# Mutating a nanobody against a septum formation-related protein

The nanobody covered a surface built around the strands of its target, a septum formation-related domain-containing protein from Actinomycetes. On one side, helices and a strand tryptophan formed a hydrophobic patch. On the other, loops offered backbone groups, a tyrosine and an aspartate.

Target sequence: MSDGETNESAVVPCSEPHGYEVYHEFELADGEFPGSEAIQEEVLDKCVPEFGTFVGLAYEESSLDLTWYEPTQESWDSGNDRLVQCLVLDPAGDVEGSLEGAAR

Starting nanobody: QVQLAETGGGLVQPGGARTLSCAASESTFGRVSMGWYRQAPGKPRELVAEISFLKKKNYGDSLKGRFTISRDNAANTVNLQMNNLAPEDTALYYCNALLPEDGRLRHYWGQGTQVTVSS

All structures and outcomes here were computed predictions, not laboratory measurements. Numbering is sequential along each chain, not an antibody scheme. Target residues are identified as such, and all others belong to the nanobody.

Of the nanobody's binding loops, CDR1 initially lay against the strand carrying target Thr67, CDR2 covered the patch around target Tyr59 and Trp68, and CDR3 reached target Tyr20 and Asp94.

## 1. G30D, S52R, L54W and L105F

Gly30 had no stable contact, and Ser52 hydrogen-bonded to target Tyr59. Leu54 sat in the hydrophobic patch, while Leu105 lay against target Gly19, Leu89 and Gly93. This variant ranked worse than the start and was dropped.

The nanobody shifted. Asp30 grazed target Gln40, Arg52 bonded to target backbone, Trp54 lacked the contacts with target Tyr59 and Trp68, and Phe105 moved toward target Tyr20 and Leu87. The larger side chains may not have fitted the original arrangement.

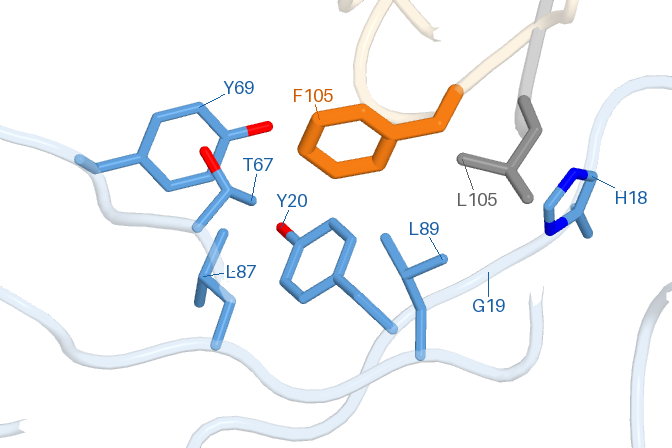
L105F is shown with the old side chain gray, the new one orange, and target residues including Tyr20, Leu87 and Leu89 blue. Only one of the repeated predictions is pictured each time, with dashes for its possible hydrogen bonds; a bond that most other predictions lack is treated as absent in the text.

## 2. P100I and G103D

In CDR3, Pro100 touched target Tyr20 and Thr67, and its backbone bonded to target Tyr69. The Gly103 backbone bonded to target Gly19 and Tyr20. Predicted affinity rose, making this the best design so far.

Ile100 retained only target Tyr20. Asp103 kept the backbone bond to target Gly19 while packing against and hydrogen-bonding to that same tyrosine. Arg104 and His107 gained bonds to target backbone, suggesting that the whole loop sat better.

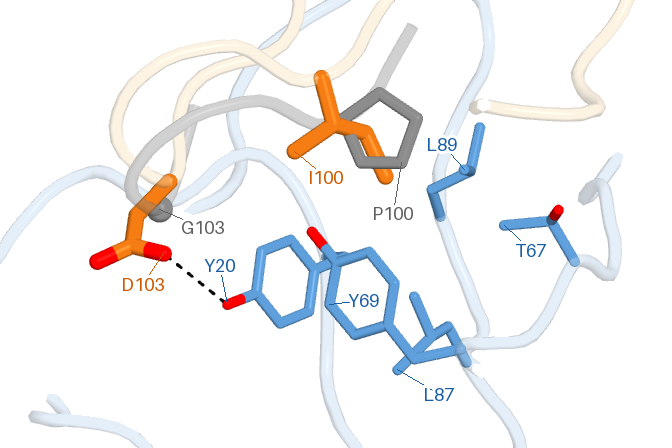
G103D and P100I are shown with target Tyr20, Thr67 and Tyr69.

## 3. G30I and D102G

Neither Gly30 in CDR1 nor Asp102 in CDR3 consistently touched the target. The variant ranked better, and both mutations were carried forward.

Ile30 found no stable partner, and Gly102 only brushed target Tyr20 and Tyr69. Val32 gained target Leu89, while Asp103 lost target Tyr20. These contacts explain little, though removing a negative charge near an acidic target may have helped.

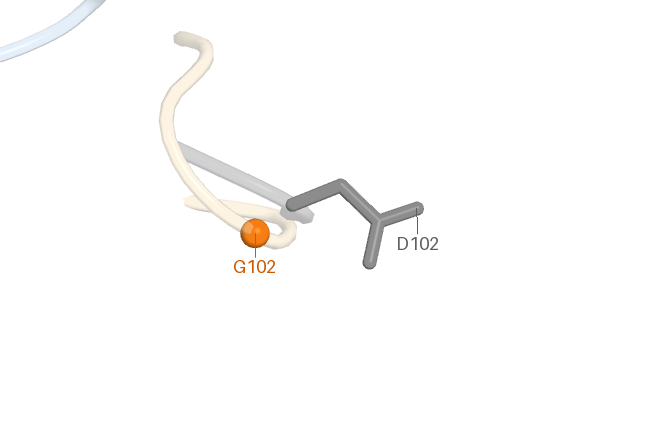
D102G is shown with no target residue near enough to draw.

## 4. V32L and R104G

Val32 in CDR1 rested on target Thr67 and Leu89. Arg104 in CDR3 formed a salt bridge with target Asp94 and bonded to the backbone of target Pro17. Predicted affinity fell sharply, so variant 3 remained the best design so far.

The nanobody moved, leaving Leu32 without a stable contact and the Gly104 backbone bonded to target Tyr69. Losing the charge pair, crowding the valine's site, or both could have dislodged it.

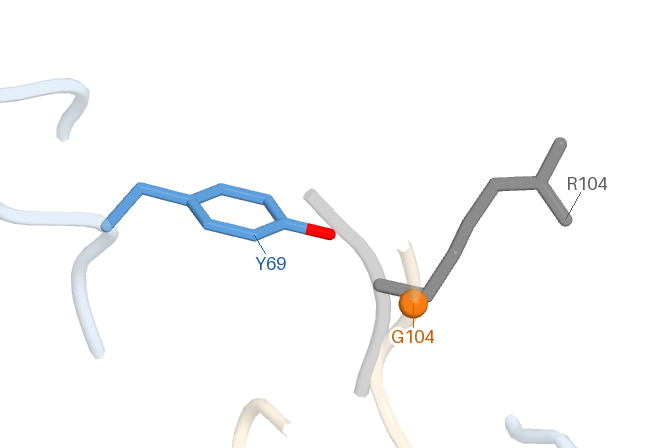
R104G is shown with target Tyr69, the old binder overlaid on the new pose.

## 5. F53V, K55G, L99Y and L105N

Phe53 touched target Trp68, while Lys55 and Leu99 had no regular partners. Leu105 lay against target Gly19, Leu89 and Gly93. The combination ranked better and became the best design so far.

Val53 still reached target Trp68, and Gly55 and Tyr99 stayed off the interface. Asn105 hydrogen-bonded to the backbone of target Gly19 and Asp90, plausibly because an amide suits exposed peptide groups. Ile30 settled onto target Thr67 and Tyr69, while Arg31 lost its salt bridge to target Glu70. No single mutation can take the credit.

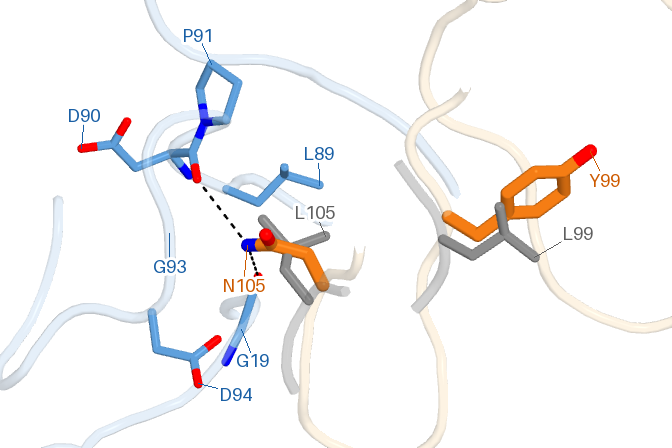
L105N and L99Y are shown with target Gly19, Leu89 and Asp90.

## 6. V53T, L54F, I100M and R104Y

Val53 and Leu54 occupied the hydrophobic patch, Ile100 touched target Tyr20 and Thr67, and Arg104 paired with target Asp94. Against variant 5, this one ranked far worse.

Thr53 bonded to target Asp65 and Leu66, Phe54 added target Val48, and Met100 added target Tyr69 and Leu87. Tyr104 touched target Asp94 without a salt bridge. The extra contacts may not have compensated for the lost charge pair.

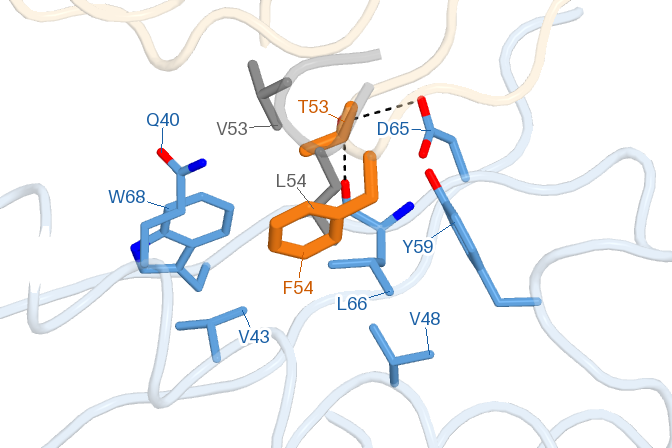
L54F and V53T are shown with target Val48, Tyr59, Asp65 and Trp68.

## 7. R31H, V32L, R104L and N105Y

The Arg31 backbone bonded to target Thr67, and Val32 touched target Asp65, Thr67 and Leu89. Arg104 held its salt bridge and Asn105 its bonds to target backbone. Predicted affinity dropped steeply, and the mutations were discarded.

His31 kept the backbone bond, but Leu32 again lost contact. The Leu104 backbone bonded to target Tyr69, and Tyr105 lay on target Tyr20. Losing CDR3's earlier polar attachments probably contributed.

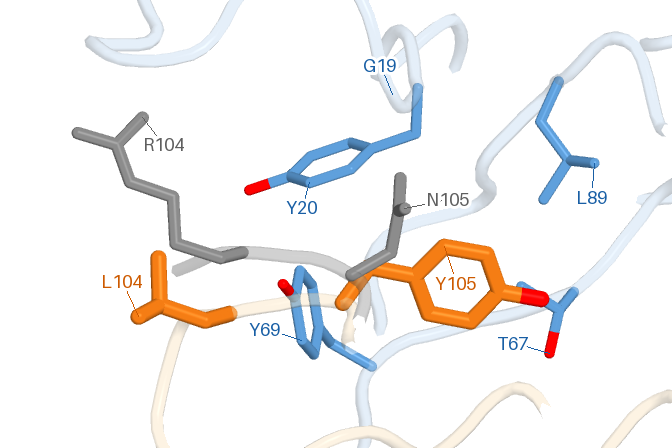
N105Y and R104L are shown with target Gly19, Tyr20 and Tyr69, the old binder overlaid on the new pose.

## 8. F29G and K57T

Phe29 in CDR1 and Lys57 in CDR2 had no lasting target contacts. The ranking was essentially unchanged, and variant 5 was retained.

Neither replacement engaged the target, which suggests that these side chains contributed little to the interface.

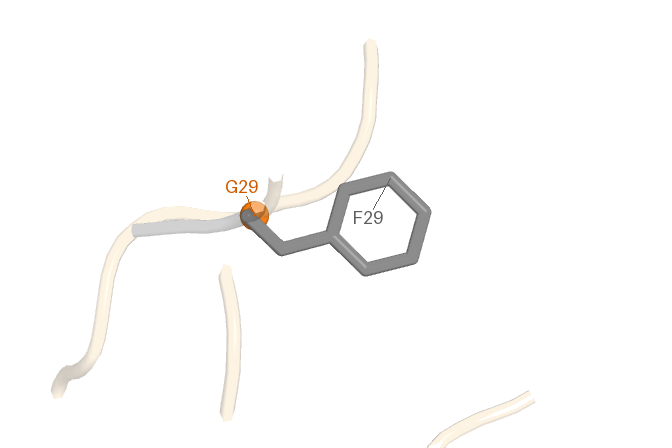
F29G is shown with no target residue within drawing range.

## 9. L54F, K56H, G102S and H107F

Leu54 filled the hydrophobic patch, and Lys56 bonded to the backbone of target Tyr59 and Ser62. Gly102 brushed target Tyr20 and Tyr69, while His107 bonded to the backbone of target Pro91. The result ranked far below the best design so far.

Phe54 added target Val48 and Ser102 remained marginal, but His56 disengaged and Phe107 offered only packing. The lost hydrogen bonds are a likely cost, since histidine lacks lysine's reach and the phenylalanine ring has no donor.

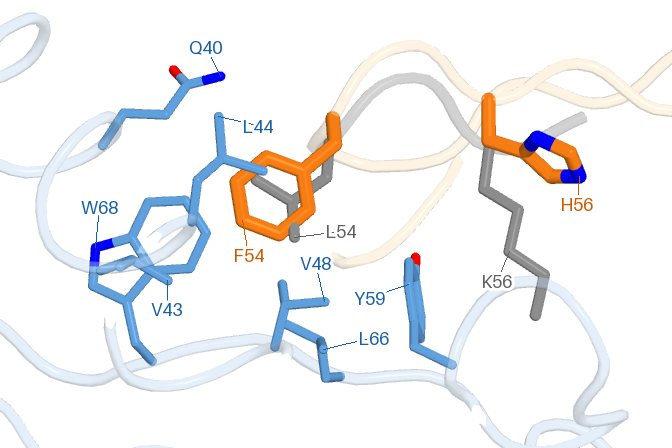
L54F and K56H are shown with target Leu44, Val48, Tyr59 and Trp68.

## 10. L98W and G102S

In CDR3, Leu98 rested on target Pro91, and Gly102 lightly touched target Tyr20 and Tyr69. A large fall in predicted affinity ruled this pair out.

Trp98 kept the proline contact and bonded to target Asp65, while Ser102 had no stable partner. Arg31 regained its salt bridge, but it and Ile30 both lost target Thr67. The bulky indole may have disturbed the seating of CDR1.

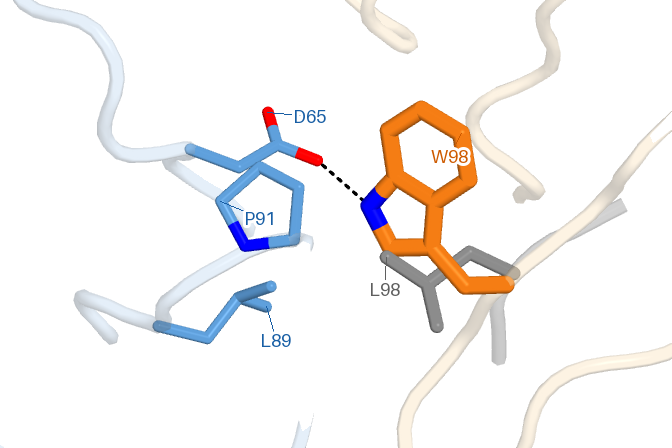
L98W is shown with target Asp65, Leu89 and Pro91.

## 11. V32T, K56H, R104H and N105H

Val32 lay on the target's strands, Lys56 and Asn105 bonded to its backbone, and Arg104 paired with target Asp94. This variant ranked far worse and was set aside.

Much of the contact survived. Thr32 kept target Thr67 and Leu89, His56 bonded to the backbone of target Glu60, and His105 preserved the asparagine's bonds. His104 hydrogen-bonded to target Asp94 without a salt bridge. Being mostly neutral, histidine may substitute poorly for lysine and arginine beside acidic residues.

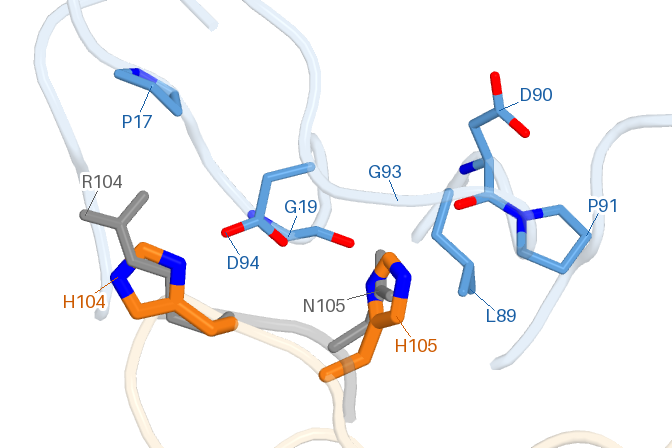
N105H and R104H are shown with target Gly19, Asp90 and Asp94.

## 12. T28D and F29G

Thr28 and Phe29, early in CDR1, made no consistent contact. Predicted affinity held about level, leaving variant 5 in place.

Asp28 and Gly29 also stayed clear of the target, which probably explains the tolerance.

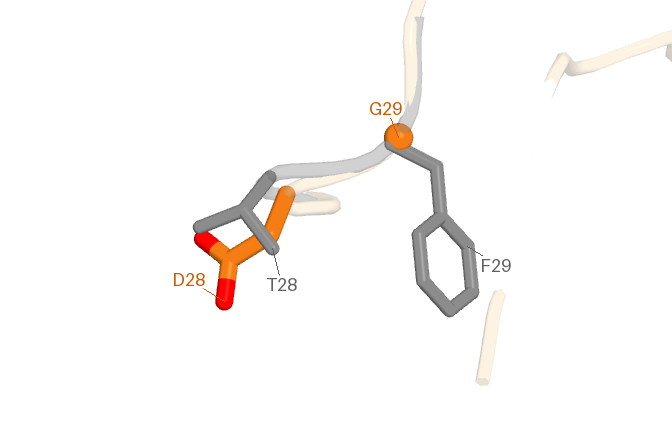
T28D and F29G are shown with no target residue close enough to include.

## 13. T28D and N58K

Like Thr28, Asn58 in CDR2 had no stable target partner. The variant ranked far worse and was not kept.

Neither new residue engaged the target, yet Ile30 left target Thr67 and Tyr69, and Val32 left target Asp65. Because T28D was tolerated in variant 12, suspicion falls on N58K or the combination, though the contacts do not reveal a mechanism.

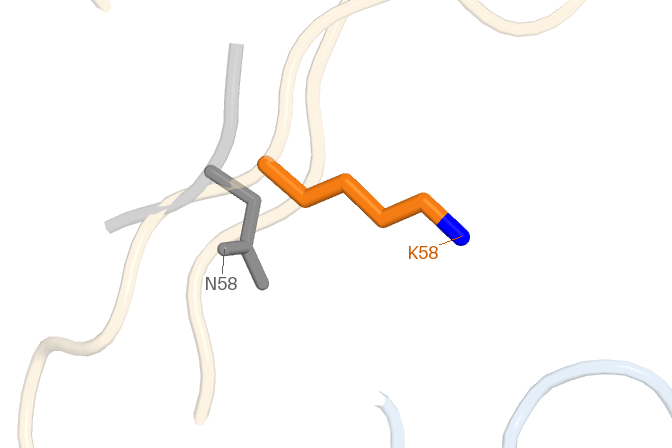
N58K is shown with no target residue near enough to draw.

## 14. R31E, L98K, G102D and R104Y

The Arg31 backbone bonded to target Thr67, Leu98 touched target Pro91, Gly102 skimmed the surface, and Arg104 paired with target Asp94. Predicted affinity fell far below that of variant 5.

Glu31 kept the backbone bond, Lys98 only grazed the proline, Asp102 had no stable contact, and Tyr104 formed no salt bridge. Weaker packing and a more negative nanobody facing an acidic target could both have hurt.

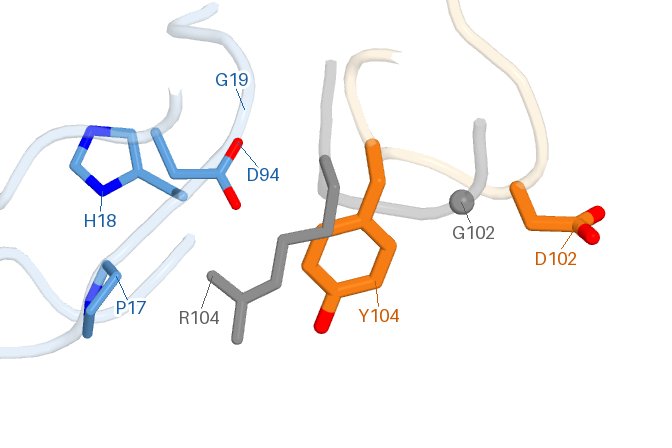
R104Y and G102D are shown with target Pro17, His18, Gly19 and Asp94.

## 15. L54R and D103Y

Leu54 nestled among target Gln40, Val43, Leu44, Tyr59, Leu66 and Trp68, while Asp103 shared a backbone bond with target Gly19. The pair ranked far worse and was rejected.

Arg54 retained only target Leu44, Tyr59 and Trp68. Tyr103 preserved the backbone bond and added target Val12. Placing a charge in the hydrophobic patch seems the likelier cost.

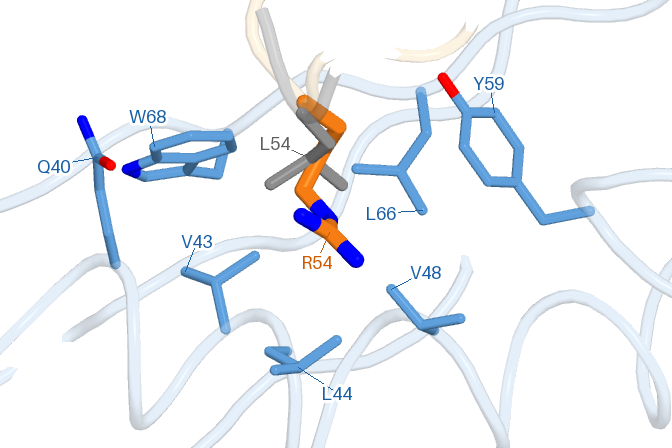
L54R is shown with target Val43, Leu44, Tyr59 and Trp68.

## 16. I30L, V32G, I100L and G102K

Ile30 and Val32 lay along the target's strands, Ile100 touched target Tyr20 and Thr67, and Gly102 made only glancing contact. Predicted affinity fell, so the best design so far stood.

Leu30 added target Trp68 and Leu100 added target Leu89, while Lys102 remained peripheral. Gly32 scarcely reached target Asp65, and the loss of valine's packing may have outweighed those additions.

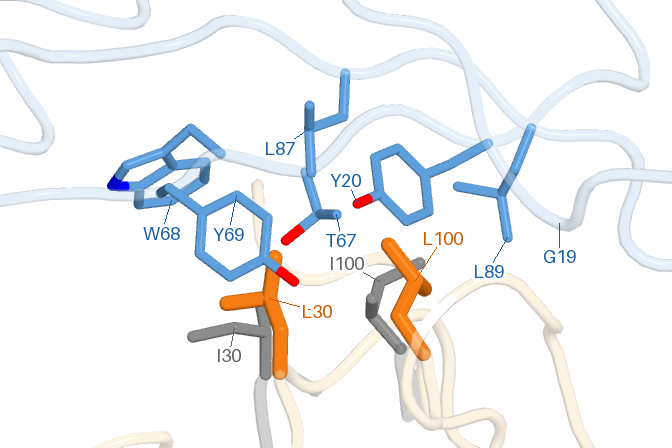
I100L and I30L are shown with target Tyr20, Thr67, Trp68 and Leu89.

## 17. R31Y, V32I, L98N and D103Y

Arg31 and Asp103 made backbone bonds to target Thr67 and Gly19, respectively. Val32 rested on the target's strands, and Leu98 on target Pro91. This variant ranked far worse than variant 5.

Tyr103 kept its bond, but Tyr31 did not. Ile32 lost target Thr67, Asn98 made only faint contacts, and Asn105 lost its bond to target Gly19. Several small losses probably added up.

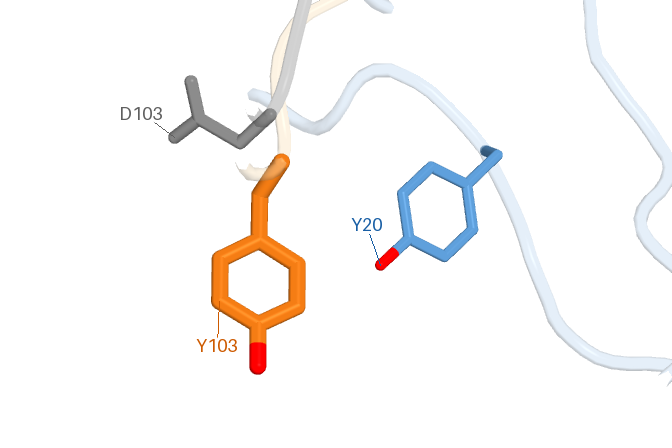
D103Y is shown with target Tyr20.

## The final design and what the target favored

Variant 5 was the overall best, ranking far better than the start with a confidently predicted interface. It carried G30I, F53V, K55G, L99Y, P100I, D102G, G103D and L105N.

Final nanobody: QVQLAETGGGLVQPGGARTLSCAASESTFIRVSMGWYRQAPGKPRELVAEISVLGKKNYGDSLKGRFTISRDNAANTVNLQMNNLAPEDTALYYCNALYIEGDRNRHYWGQGTQVTVSS

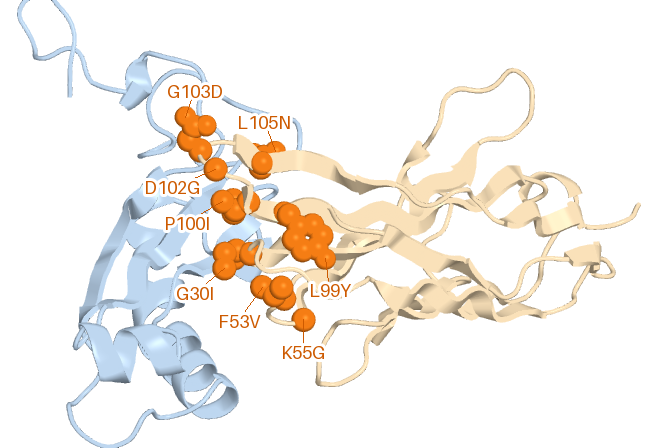
The final complex is shown with the target pale blue, the nanobody pale orange, and side chains that differ from the start as orange spheres.

Every variant combined mutations, so preferences at individual positions remain inferences. For packing, the predictions favored modest aliphatic side chains: Leu54 in the hydrophobic patch with Val53 beside it, Ile30 and Val32 along the strands, Leu98 on target Pro91, and Ile100 on target Tyr20 and Thr67.

Around these, they favored long, positive side chains, with Arg104 paired to target Asp94 and Lys56 reaching target backbone near an acidic residue. Hydrogen bonds from Ser52, Asn105 and His107, and from the backbone at positions 31 and 103, completed the interface. Positions 28, 29 and 57 appeared more tolerant.

The predictions argued against replacing Val32, Leu54, Lys56, Leu98 or Arg104, since every variant that did so ranked worse. In particular, they disfavored aromatic bulk or charge at the two leucines and loss of the positive charge at position 104, even when new contacts appeared elsewhere.